The part of the target that the binder covers is mostly helical, with a short stretch of β-strand beside it. Nonpolar side chains lie there among many lysines and glutamates, so a binder meets both greasy patches and charge. The target is RelG, a bacterial toxin from Flavisolibacter ginsenosidimutans, and the sequence shown may be one domain of it.

Target sequence: MYKVFVSEKVENEVKKIPIQYAKKIVEKINLLSENPRPYGNNKLSGFDNLYRIRVGIYRIIYTIEDEILTVEVVKVDHRNSAYK

The binder is a nanobody, a single antibody domain that contacts its target mainly through three loops, CDR1, CDR2 and CDR3. Both chains are numbered sequentially from their first residue.

Starting binder sequence: QVQLQESGGGLVQAGGSLRLSCAASGGIINNGARGWFRQAPGKEREFVAASRIRSGSTYYADSVRGRFTISRDNAKNTVYLEMNSLKPEDTAVYYCAAKAFESSNVYRAEYYYFWGQGTQVTVSS

This is the structural model for those sequences.
Amino acid sequence: MYKVFVSEKVENEVKKIPIQYAKKIVEKINLLSENPRPYGNNKLSGFDNLYRIRVGIYRIIYTIEDEILTVEVVKVDHRNSAYK
Amino acid sequence: QVQLQESGGGLVQAGGSLRLSCAASGGIINNGARGWFRQAPGKEREFVAASRIRSGSTYYADSVRGRFTISRDNAKNTVYLEMNSLKPEDTAVYYCAAKAFESSNVYRAEYYYFWGQGTQVTVSS
Repeated sequence: MYKVFVSEKVENEVKKIPIQYAKKIVEKINLLSENPRPYGNNKLSGFDNLYRIRVGIYRIIYTIEDEILTVEVVKVDHRNSAYK
Repeated sequence: QVQLQESGGGLVQAGGSLRLSCAASGGIINNGARGWFRQAPGKEREFVAASRIRSGSTYYADSVRGRFTISRDNAKNTVYLEMNSLKPEDTAVYYCAAKAFESSNVYRAEYYYFWGQGTQVTVSS
């Protein structure tokens, strides 16, 4: 089972999201501990060890370290955000 | 989906004891904390106790410190609230709640995204 970390920065991002979507995002993040590569995940080209999954109009960007069974969520934002 | 189910509420005489349980299902245990809140009629929901999942650190409202004890059974994904020396002022609906994130404080209800349906505790004088 993977350890899943969420930084204070990412937590603050999720707090700005309407509660109904924030709950779904948190549920999806929690499930990464069982399976860090769920159906519909995408490995982002040009980046080492960076993955994306979608929750409605939002995306969750995270890293996977299989050797230490660790996932770090690095960003949660709107799918059509103009900046990174 | 994470679901929380409280049990163990009831009627008890002042000075008595109760043990509340909160079982989590429908998902994996996450980071953050498990907490107990309560709401008496005509009052706002208030923090009672919390335990952080990873560190095991415990936190209590001043009104219950020394009388209530929060504990967890990680194998059963269950959190408990042992309530001793109960007073009529402890009468309320008690809610189990789950906080997903480590960095937020444990005292504010808005940081808990998952809630049980509540269990009634009534302390008669």

Nothing here was measured: the complexes were modelled, and the effect of each sequence change was inferred from how the structure prediction model rated the interface. The starting nanobody was not placed reliably on RelG. It served as the first template, and a variant replaced the template only when it was predicted to be better.

Variant 1: S104R and F114Y

Both substitutions lay in CDR3 of the binder: a small polar serine became a long, positively charged arginine, and a phenylalanine gained a hydroxyl group. The pair was evaluated for its effect on binding to RelG, and the predicted call was unfavorable. Neither the template nor the variant was placed with confidence, so contacts could not explain the result. The template was kept.

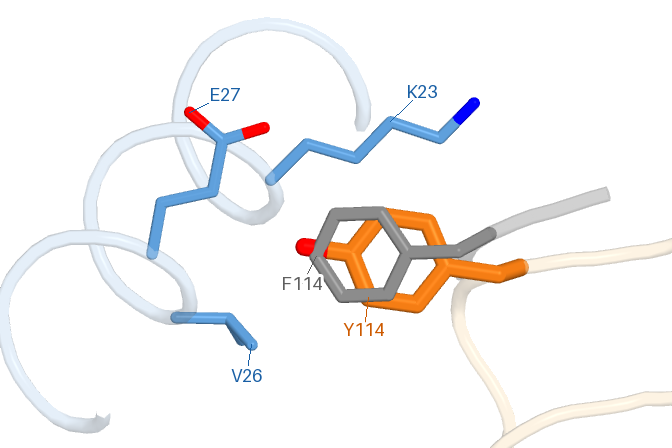
Close-up of F114Y, with the old side chain in gray, the new one in orange, and target residues Lys23, Val26 and Glu27 in blue. Each close-up shows one of several predicted models, with close polar atoms joined by dashes; the text follows the consensus of the predictions, so the two can differ.

Variant 2: S104V and F114Y

The same tyrosine was combined with a small nonpolar valine at binder position 104. For this variant, the predicted strength of binding shrank. The placement was again unreliable before and after, which left the cause open. Because F114Y was present in both variants so far, its effect could not be separated from that of the changes at 104. The template was unchanged.

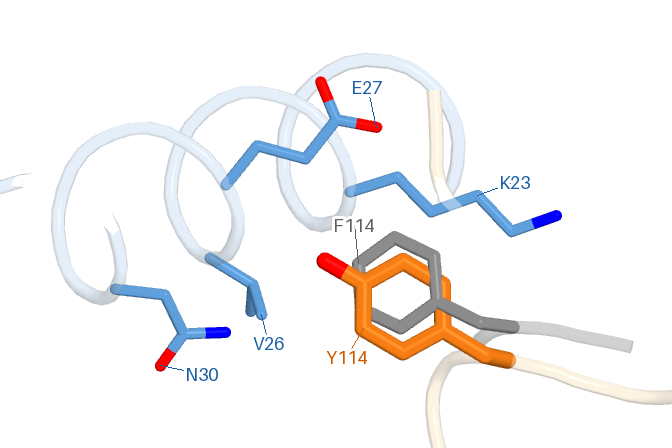
Close-up of F114Y near target residues Lys23, Val26, Glu27 and Asn30.

Variant 3: N30V and E110S

In CDR1 of the binder, polar Asn30 became nonpolar valine; in CDR3, acidic Glu110 became serine. There was reason to expect that the pair made binding to the target stronger. A usable pose now appeared. Binder Val30 rested against target Met1, and its backbone hydrogen-bonded to target Asn30, while Ser110 hydrogen-bonded to target Lys15. Valine probably suited the nonpolar Met1 better than asparagine had, although the two substitutions were not tested apart. This variant became the template.

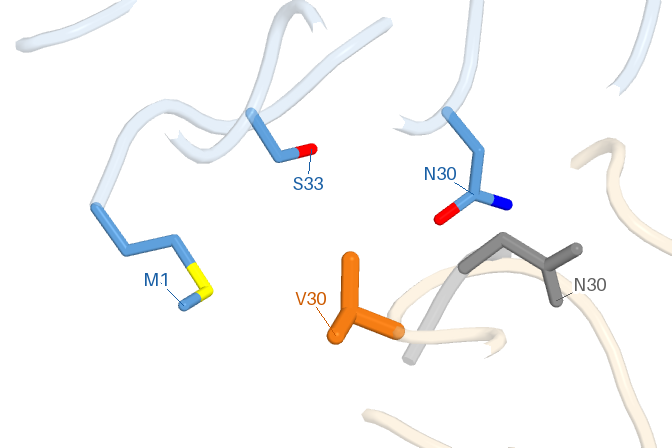
Close-up of N30V near target residues Met1, Asn30 and Ser33.

Variant 4: V30N and S103R

Binder position 30 was returned to asparagine, and Ser103 in CDR3 became arginine. The pair was evaluated for its effect on binding, and the predicted call was unfavorable. In the template, Val30 had touched target Met1 and Ser103 had hydrogen-bonded to target Glu11; in the variant, neither position had a reliable contact. Losing a nonpolar side chain beside Met1 may have contributed, but the share of each substitution is unknown. The template was kept.

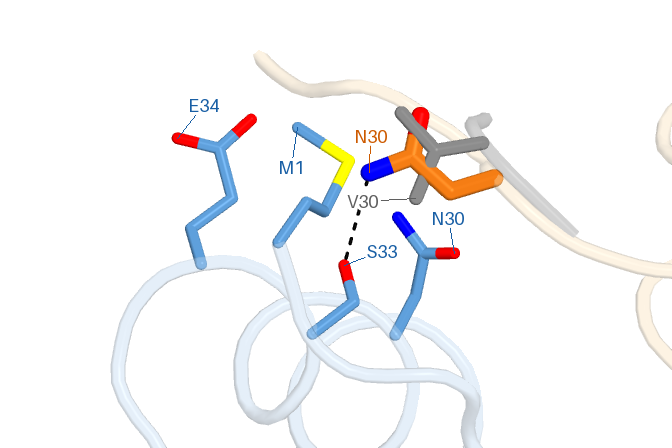
Close-up of V30N near target residues Met1, Asn30, Ser33 and Glu34.

Variant 5: A100G and S103F

Two CDR3 residues changed: Ala100 lost its methyl group, and Ser103 became a large aromatic phenylalanine. For this variant, the predicted strength of binding grew. Gly100 kept only a slight contact with target Val26, which Ala100 had covered. Phe103 lay over target Ser7 and Glu8, and its backbone hydrogen-bonded to Glu11. Elsewhere, binder Ile28 gained contacts with target Asn30 and Glu34, while Val30 let go of Met1. The larger surface of phenylalanine may have helped, though the pair was not separated. This variant became the template.

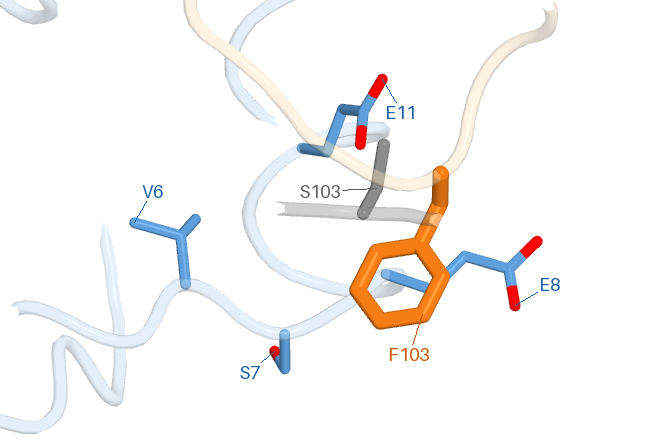
Close-up of S103F near target residues Val6, Ser7, Glu8 and Glu11.

Variant 6: I29S

A single CDR1 substitution replaced nonpolar Ile29 of the binder with small, polar serine. There was reason to expect that I29S made binding to the target much weaker. Ile29 had only grazed target Asn30, yet the variant no longer gave a reliable pose at this position. So slight a contact does not account for so large a predicted loss, and the cause remained unclear. The template was kept.

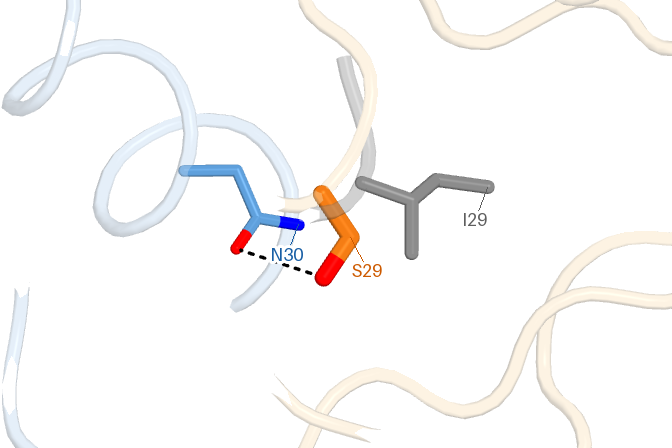
Close-up of I29S near target residue Asn30.

Variant 7: G100P and S104F

In CDR3, flexible Gly100 became rigid proline and Ser104 became phenylalanine. The pair was evaluated for its effect on binding, and the predicted call was neutral. Pro100 covered target Val26 more fully than glycine had. Ser104 had hydrogen-bonded to target Glu11, partly through its backbone; Phe104 instead lay against Glu11, Asn12 and Lys15. Binder Tyr113 also reached target Val14. The added nonpolar contact may have been offset by the lost hydrogen bonds. The template was kept.

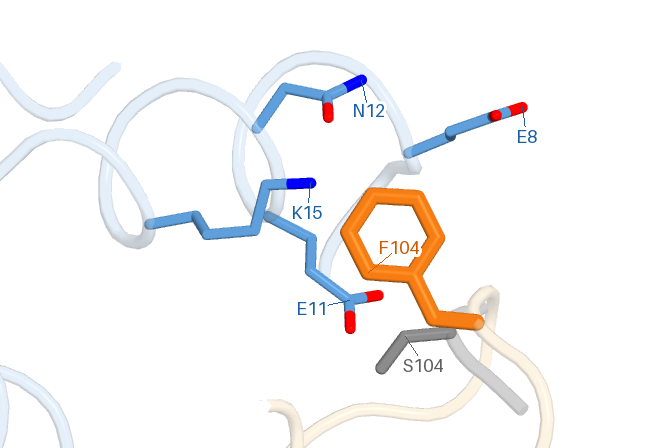
Close-up of S104F near target residues Glu8, Glu11, Asn12 and Lys15.

Variant 8: Y111N

One CDR3 residue changed, from bulky aromatic Tyr111 to smaller, polar asparagine. For the Y111N variant, the predicted strength of binding grew. Tyr111 had made only marginal contact with target Lys15, whereas Asn111 hydrogen-bonded to it. A polar amide probably suited the charged lysine better than the aromatic ring. Nearby contacts also changed: binder Phe101 reached target Ile29, and the backbones of Val30 and Asn31 hydrogen-bonded to target Asn30, while that of Ile28 no longer did. As a single substitution, Y111N accounts for the gain by itself. It entered the template.

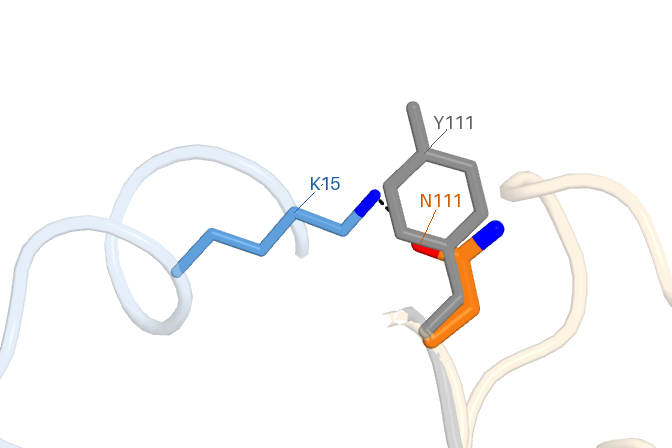
Close-up of Y111N near target residue Lys15.

Variant 9: G32P and K99L

Gly32 in CDR1 became proline, and Lys99 at the start of CDR3 became leucine, which removed a positive charge. There was reason to expect that the pair made binding to the target stronger. The whole pose shifted. Pro32 now lay against target Asn30, which Gly32 had not reliably touched, while Leu99 lost the faint contact Lys99 had made with Glu11. Binder Gln1 gained contact with Lys23 and Phe103 with Phe5, and the Gly100 backbone hydrogen-bonded to target Asn30. Ile28 and Val30 gave up some contacts in exchange. With so much moving at once, the gain could not be assigned to either substitution. This variant became the template.

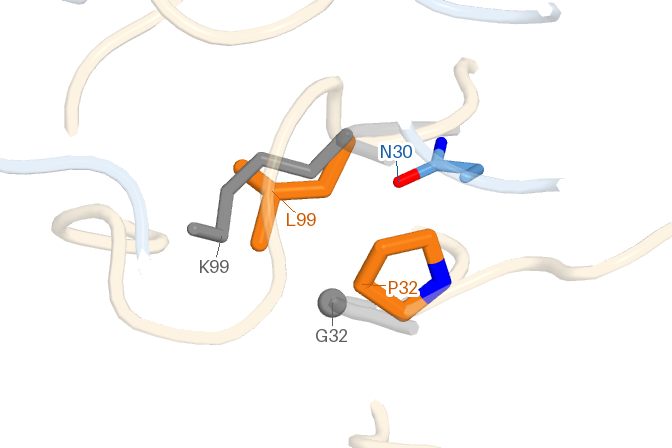
Close-up of G32P and K99L near target residue Asn30, with the old binder laid onto the new pose.

Variant 10: G100N and F114Y

In CDR3, Gly100 gained a polar side chain as asparagine, and Phe114 again became tyrosine, this time in a template with a reliable pose. The pair was evaluated for its effect on binding, and the predicted call was neutral. Asn100 kept the backbone hydrogen bond to target Asn30 and added contact with Val26. Tyr114 stayed against Lys23 and Glu27 and gained a hydrogen bond to Glu27, but lost its contact with Val26. The new polar contact may simply have replaced the nonpolar one. The template was kept.

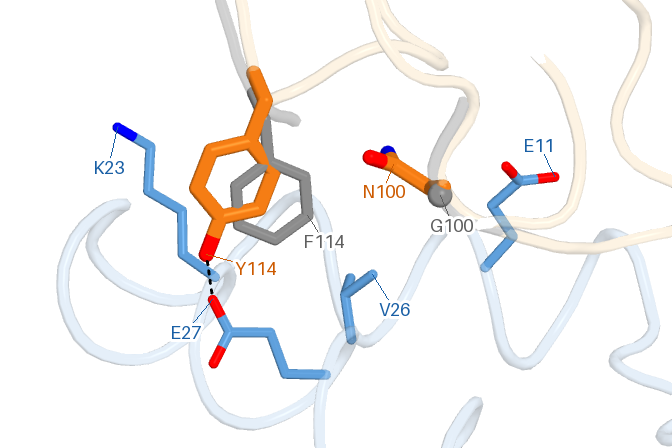
Close-up of F114Y and G100N near target residues Glu11, Lys23, Val26 and Glu27.

Variant 11: I29S and R34I

I29S was tried again in the altered CDR1, now with Arg34 replaced by nonpolar isoleucine. For this variant, the predicted strength of binding grew. Neither original residue had a reliable contact with the target. Ser29 came only lightly against target Leu31 and Glu34, Ile34 touched nothing steadily, and Arg54 in CDR2 gained a hydrogen bond to target Ser33. These contacts explain little of the gain, which may have been indirect. I29S had looked harmful alone in an earlier template, so its effect appeared to depend on its surroundings. This variant became the template.

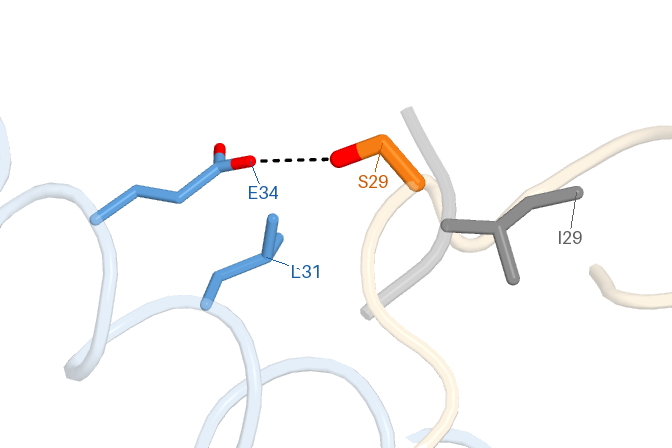
Close-up of I29S near target residues Leu31 and Glu34.

Variant 12: I28L and F114H

Ile28 in CDR1 became leucine, a nonpolar residue of the same size, and Phe114 in CDR3 became histidine. There was reason to expect that the pair made binding to the target weaker. Leu28 lost the contact Ile28 had made with target Glu27. His114 kept Lys23 and Glu27 and gained a hydrogen bond to Glu27, but gave up Val26. Replacing phenylalanine with a more polar ring may have cost nonpolar contact, although the two effects were not separated. The template was kept.

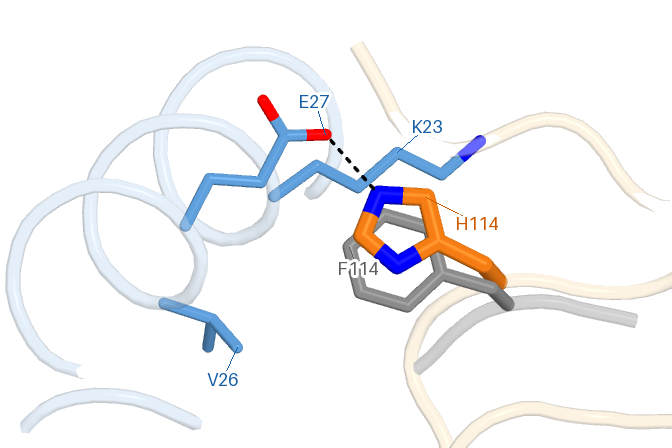
Close-up of F114H near target residues Lys23, Val26 and Glu27.

Variant 13: I28T and F103G

Ile28 became the smaller, more polar threonine, and Phe103 became glycine, which has no side chain. The pair was evaluated for its effect on binding, and the predicted call was neutral. This was unexpected from the contacts: Ile28 had touched target Glu27, and Phe103 had covered Lys3, Val4 and Phe5, yet neither replacement held a steady contact. Those contacts may therefore have added little to the predicted binding, or one change may have masked the other. The template was kept.

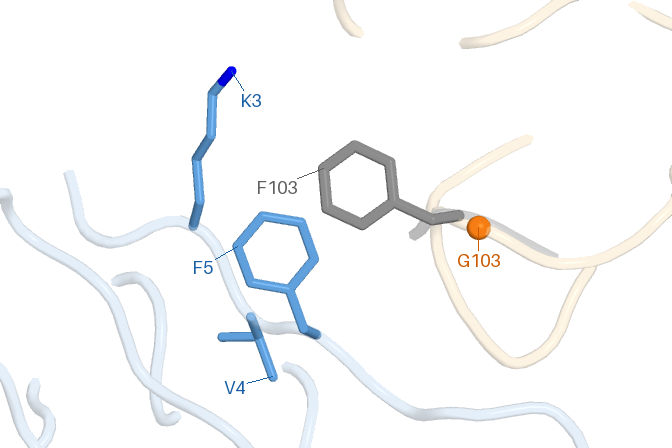
Close-up of F103G near target residues Lys3, Val4 and Phe5.

Variant 14: F101I

A single CDR3 substitution exchanged aromatic Phe101 for isoleucine, which is also nonpolar but smaller. For the F101I variant, the predicted strength of binding shrank greatly. Phe101 had lain against target Val6, Glu11, Val14, Val26 and Ile29; Ile101 kept Val6, Glu11 and Val26 but lost Val14 and Ile29. The hydrogen bond between binder Tyr113 and target Glu11 also disappeared. Isoleucine was probably too small to fill the same nonpolar patch. The template was kept.

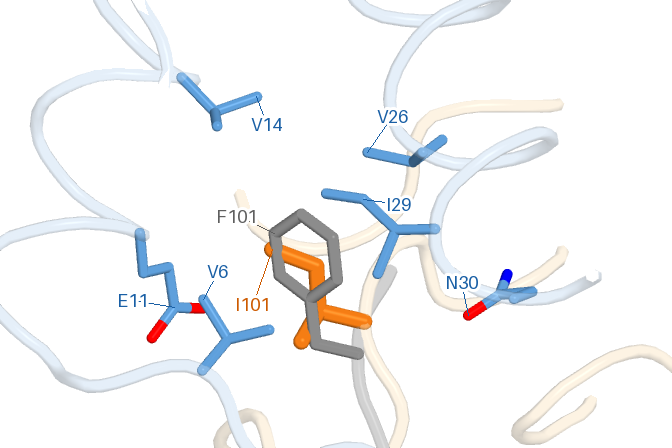
Close-up of F101I near target residues Val6, Glu11, Val14, Val26, Ile29 and Asn30.

Variant 15: F101H and Y113W

Phe101 became the more polar histidine, and Tyr113, also in CDR3, became the larger tryptophan. There was reason to expect that the pair made binding to the target much weaker. In the template, Phe101 had covered its nonpolar patch, while Tyr113 had hydrogen-bonded to target Glu11 and lain against Val14, Ala22 and Val26. The variant had no reliable pose at either position. A polar ring probably fitted the patch under residue 101 poorly, but the part played by Y113W is unknown. The template was kept.

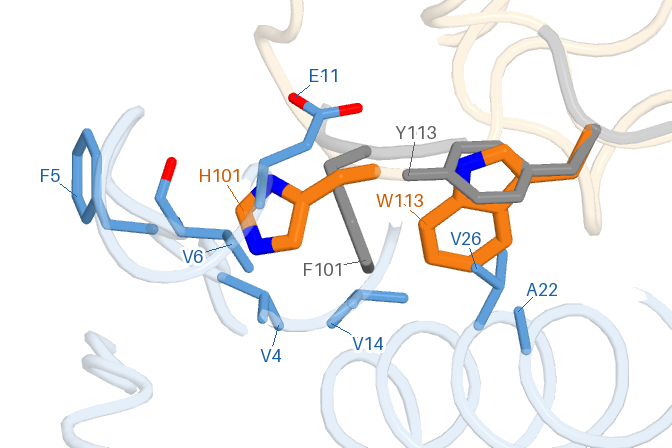
Close-up of Y113W and F101H near target residues Val4, Phe5, Val6, Glu11, Val14, Ala22 and Val26, with the variant laid onto the earlier design's pose.

Variant 16: V30T and N111D

Val30 in CDR1 became threonine, of similar size but more polar, and Asn111 in CDR3 became negatively charged aspartate. The pair was evaluated for its effect on binding, and the predicted call was strongly unfavorable. Thr30 kept the contact with target Glu34. Asp111 formed a salt bridge with Lys15, but its charge also sat close to that of Glu11. Repulsion from Glu11 may have outweighed the salt bridge, though V30T was not tested separately. Contacts from Gln1 to Lys23 and from Phe103 to Lys3 and Val4 were also lost. The template was kept.

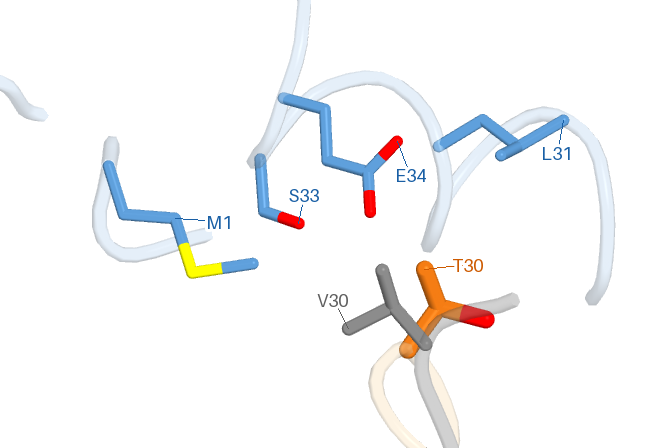
Close-up of V30T near target residues Met1, Leu31, Ser33 and Glu34.

The final design

The best design was therefore the template set by I29S and R34I, which also carried N30V, E110S, A100G, S103F, Y111N, G32P and K99L. It was predicted to bind far better than the starting nanobody, with a confidently modelled interface.

Final binder sequence: QVQLQESGGGLVQAGGSLRLSCAASGGISVNPAIGWFRQAPGKEREFVAASRIRSGSTYYADSVRGRFTISRDNAKNTVYLEMNSLKPEDTAVYYCAALGFEFSNVYRASNYYFWGQGTQVTVSS

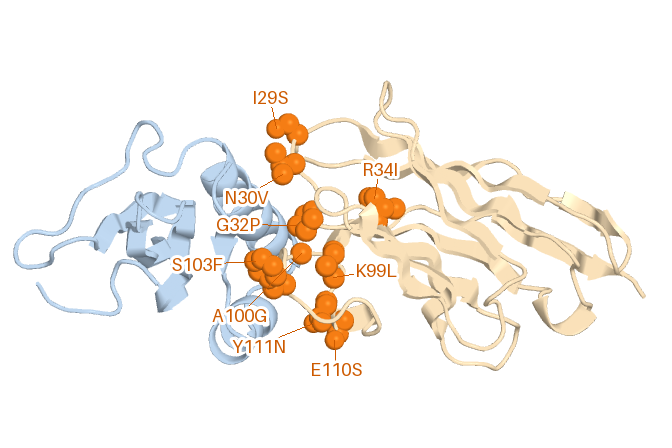
The whole final complex, with the target in pale blue, the binder in pale orange, and the side chains that differ from the start shown as orange spheres.

What this target favors in a binder

The predictions favor a nonpolar aromatic core in CDR3. Position 101 has the clearest support: phenylalanine covers Val6, Val14, Val26 and Ile29 of the target, and isoleucine alone was predicted to be much worse. Beside it, Tyr113 combines nonpolar contact with a hydrogen bond to Glu11, although its only replacement was tested together with F101H. Phe114 covers Val26 and the neighboring Lys23 and Glu27; tyrosine there was neutral in a pair once the pose was reliable, while histidine appeared only in a weaker pair.

Near Lys15, the predictions favor small, polar, uncharged side chains. Asn111 is supported by a single substitution, and Ser110 by a pair. An acidic residue at 111 is best avoided, with some doubt, because Glu11 lies close by. Arg108 of the binder also sits near Lys15, an unfavorable pairing of like charges that was never varied.

In CDR1, valine at position 30 was favored over asparagine and threonine, always in combination with other changes. Pro32 came in with a gain shared with K99L. Serine at 29 depended on its context, and positions 28, 100 and 103 accepted some changes without a predicted loss, so their contacts are weaker guides. Overall, the predictions favor keeping the aromatic core intact and matching the charges around it with neutral polar groups.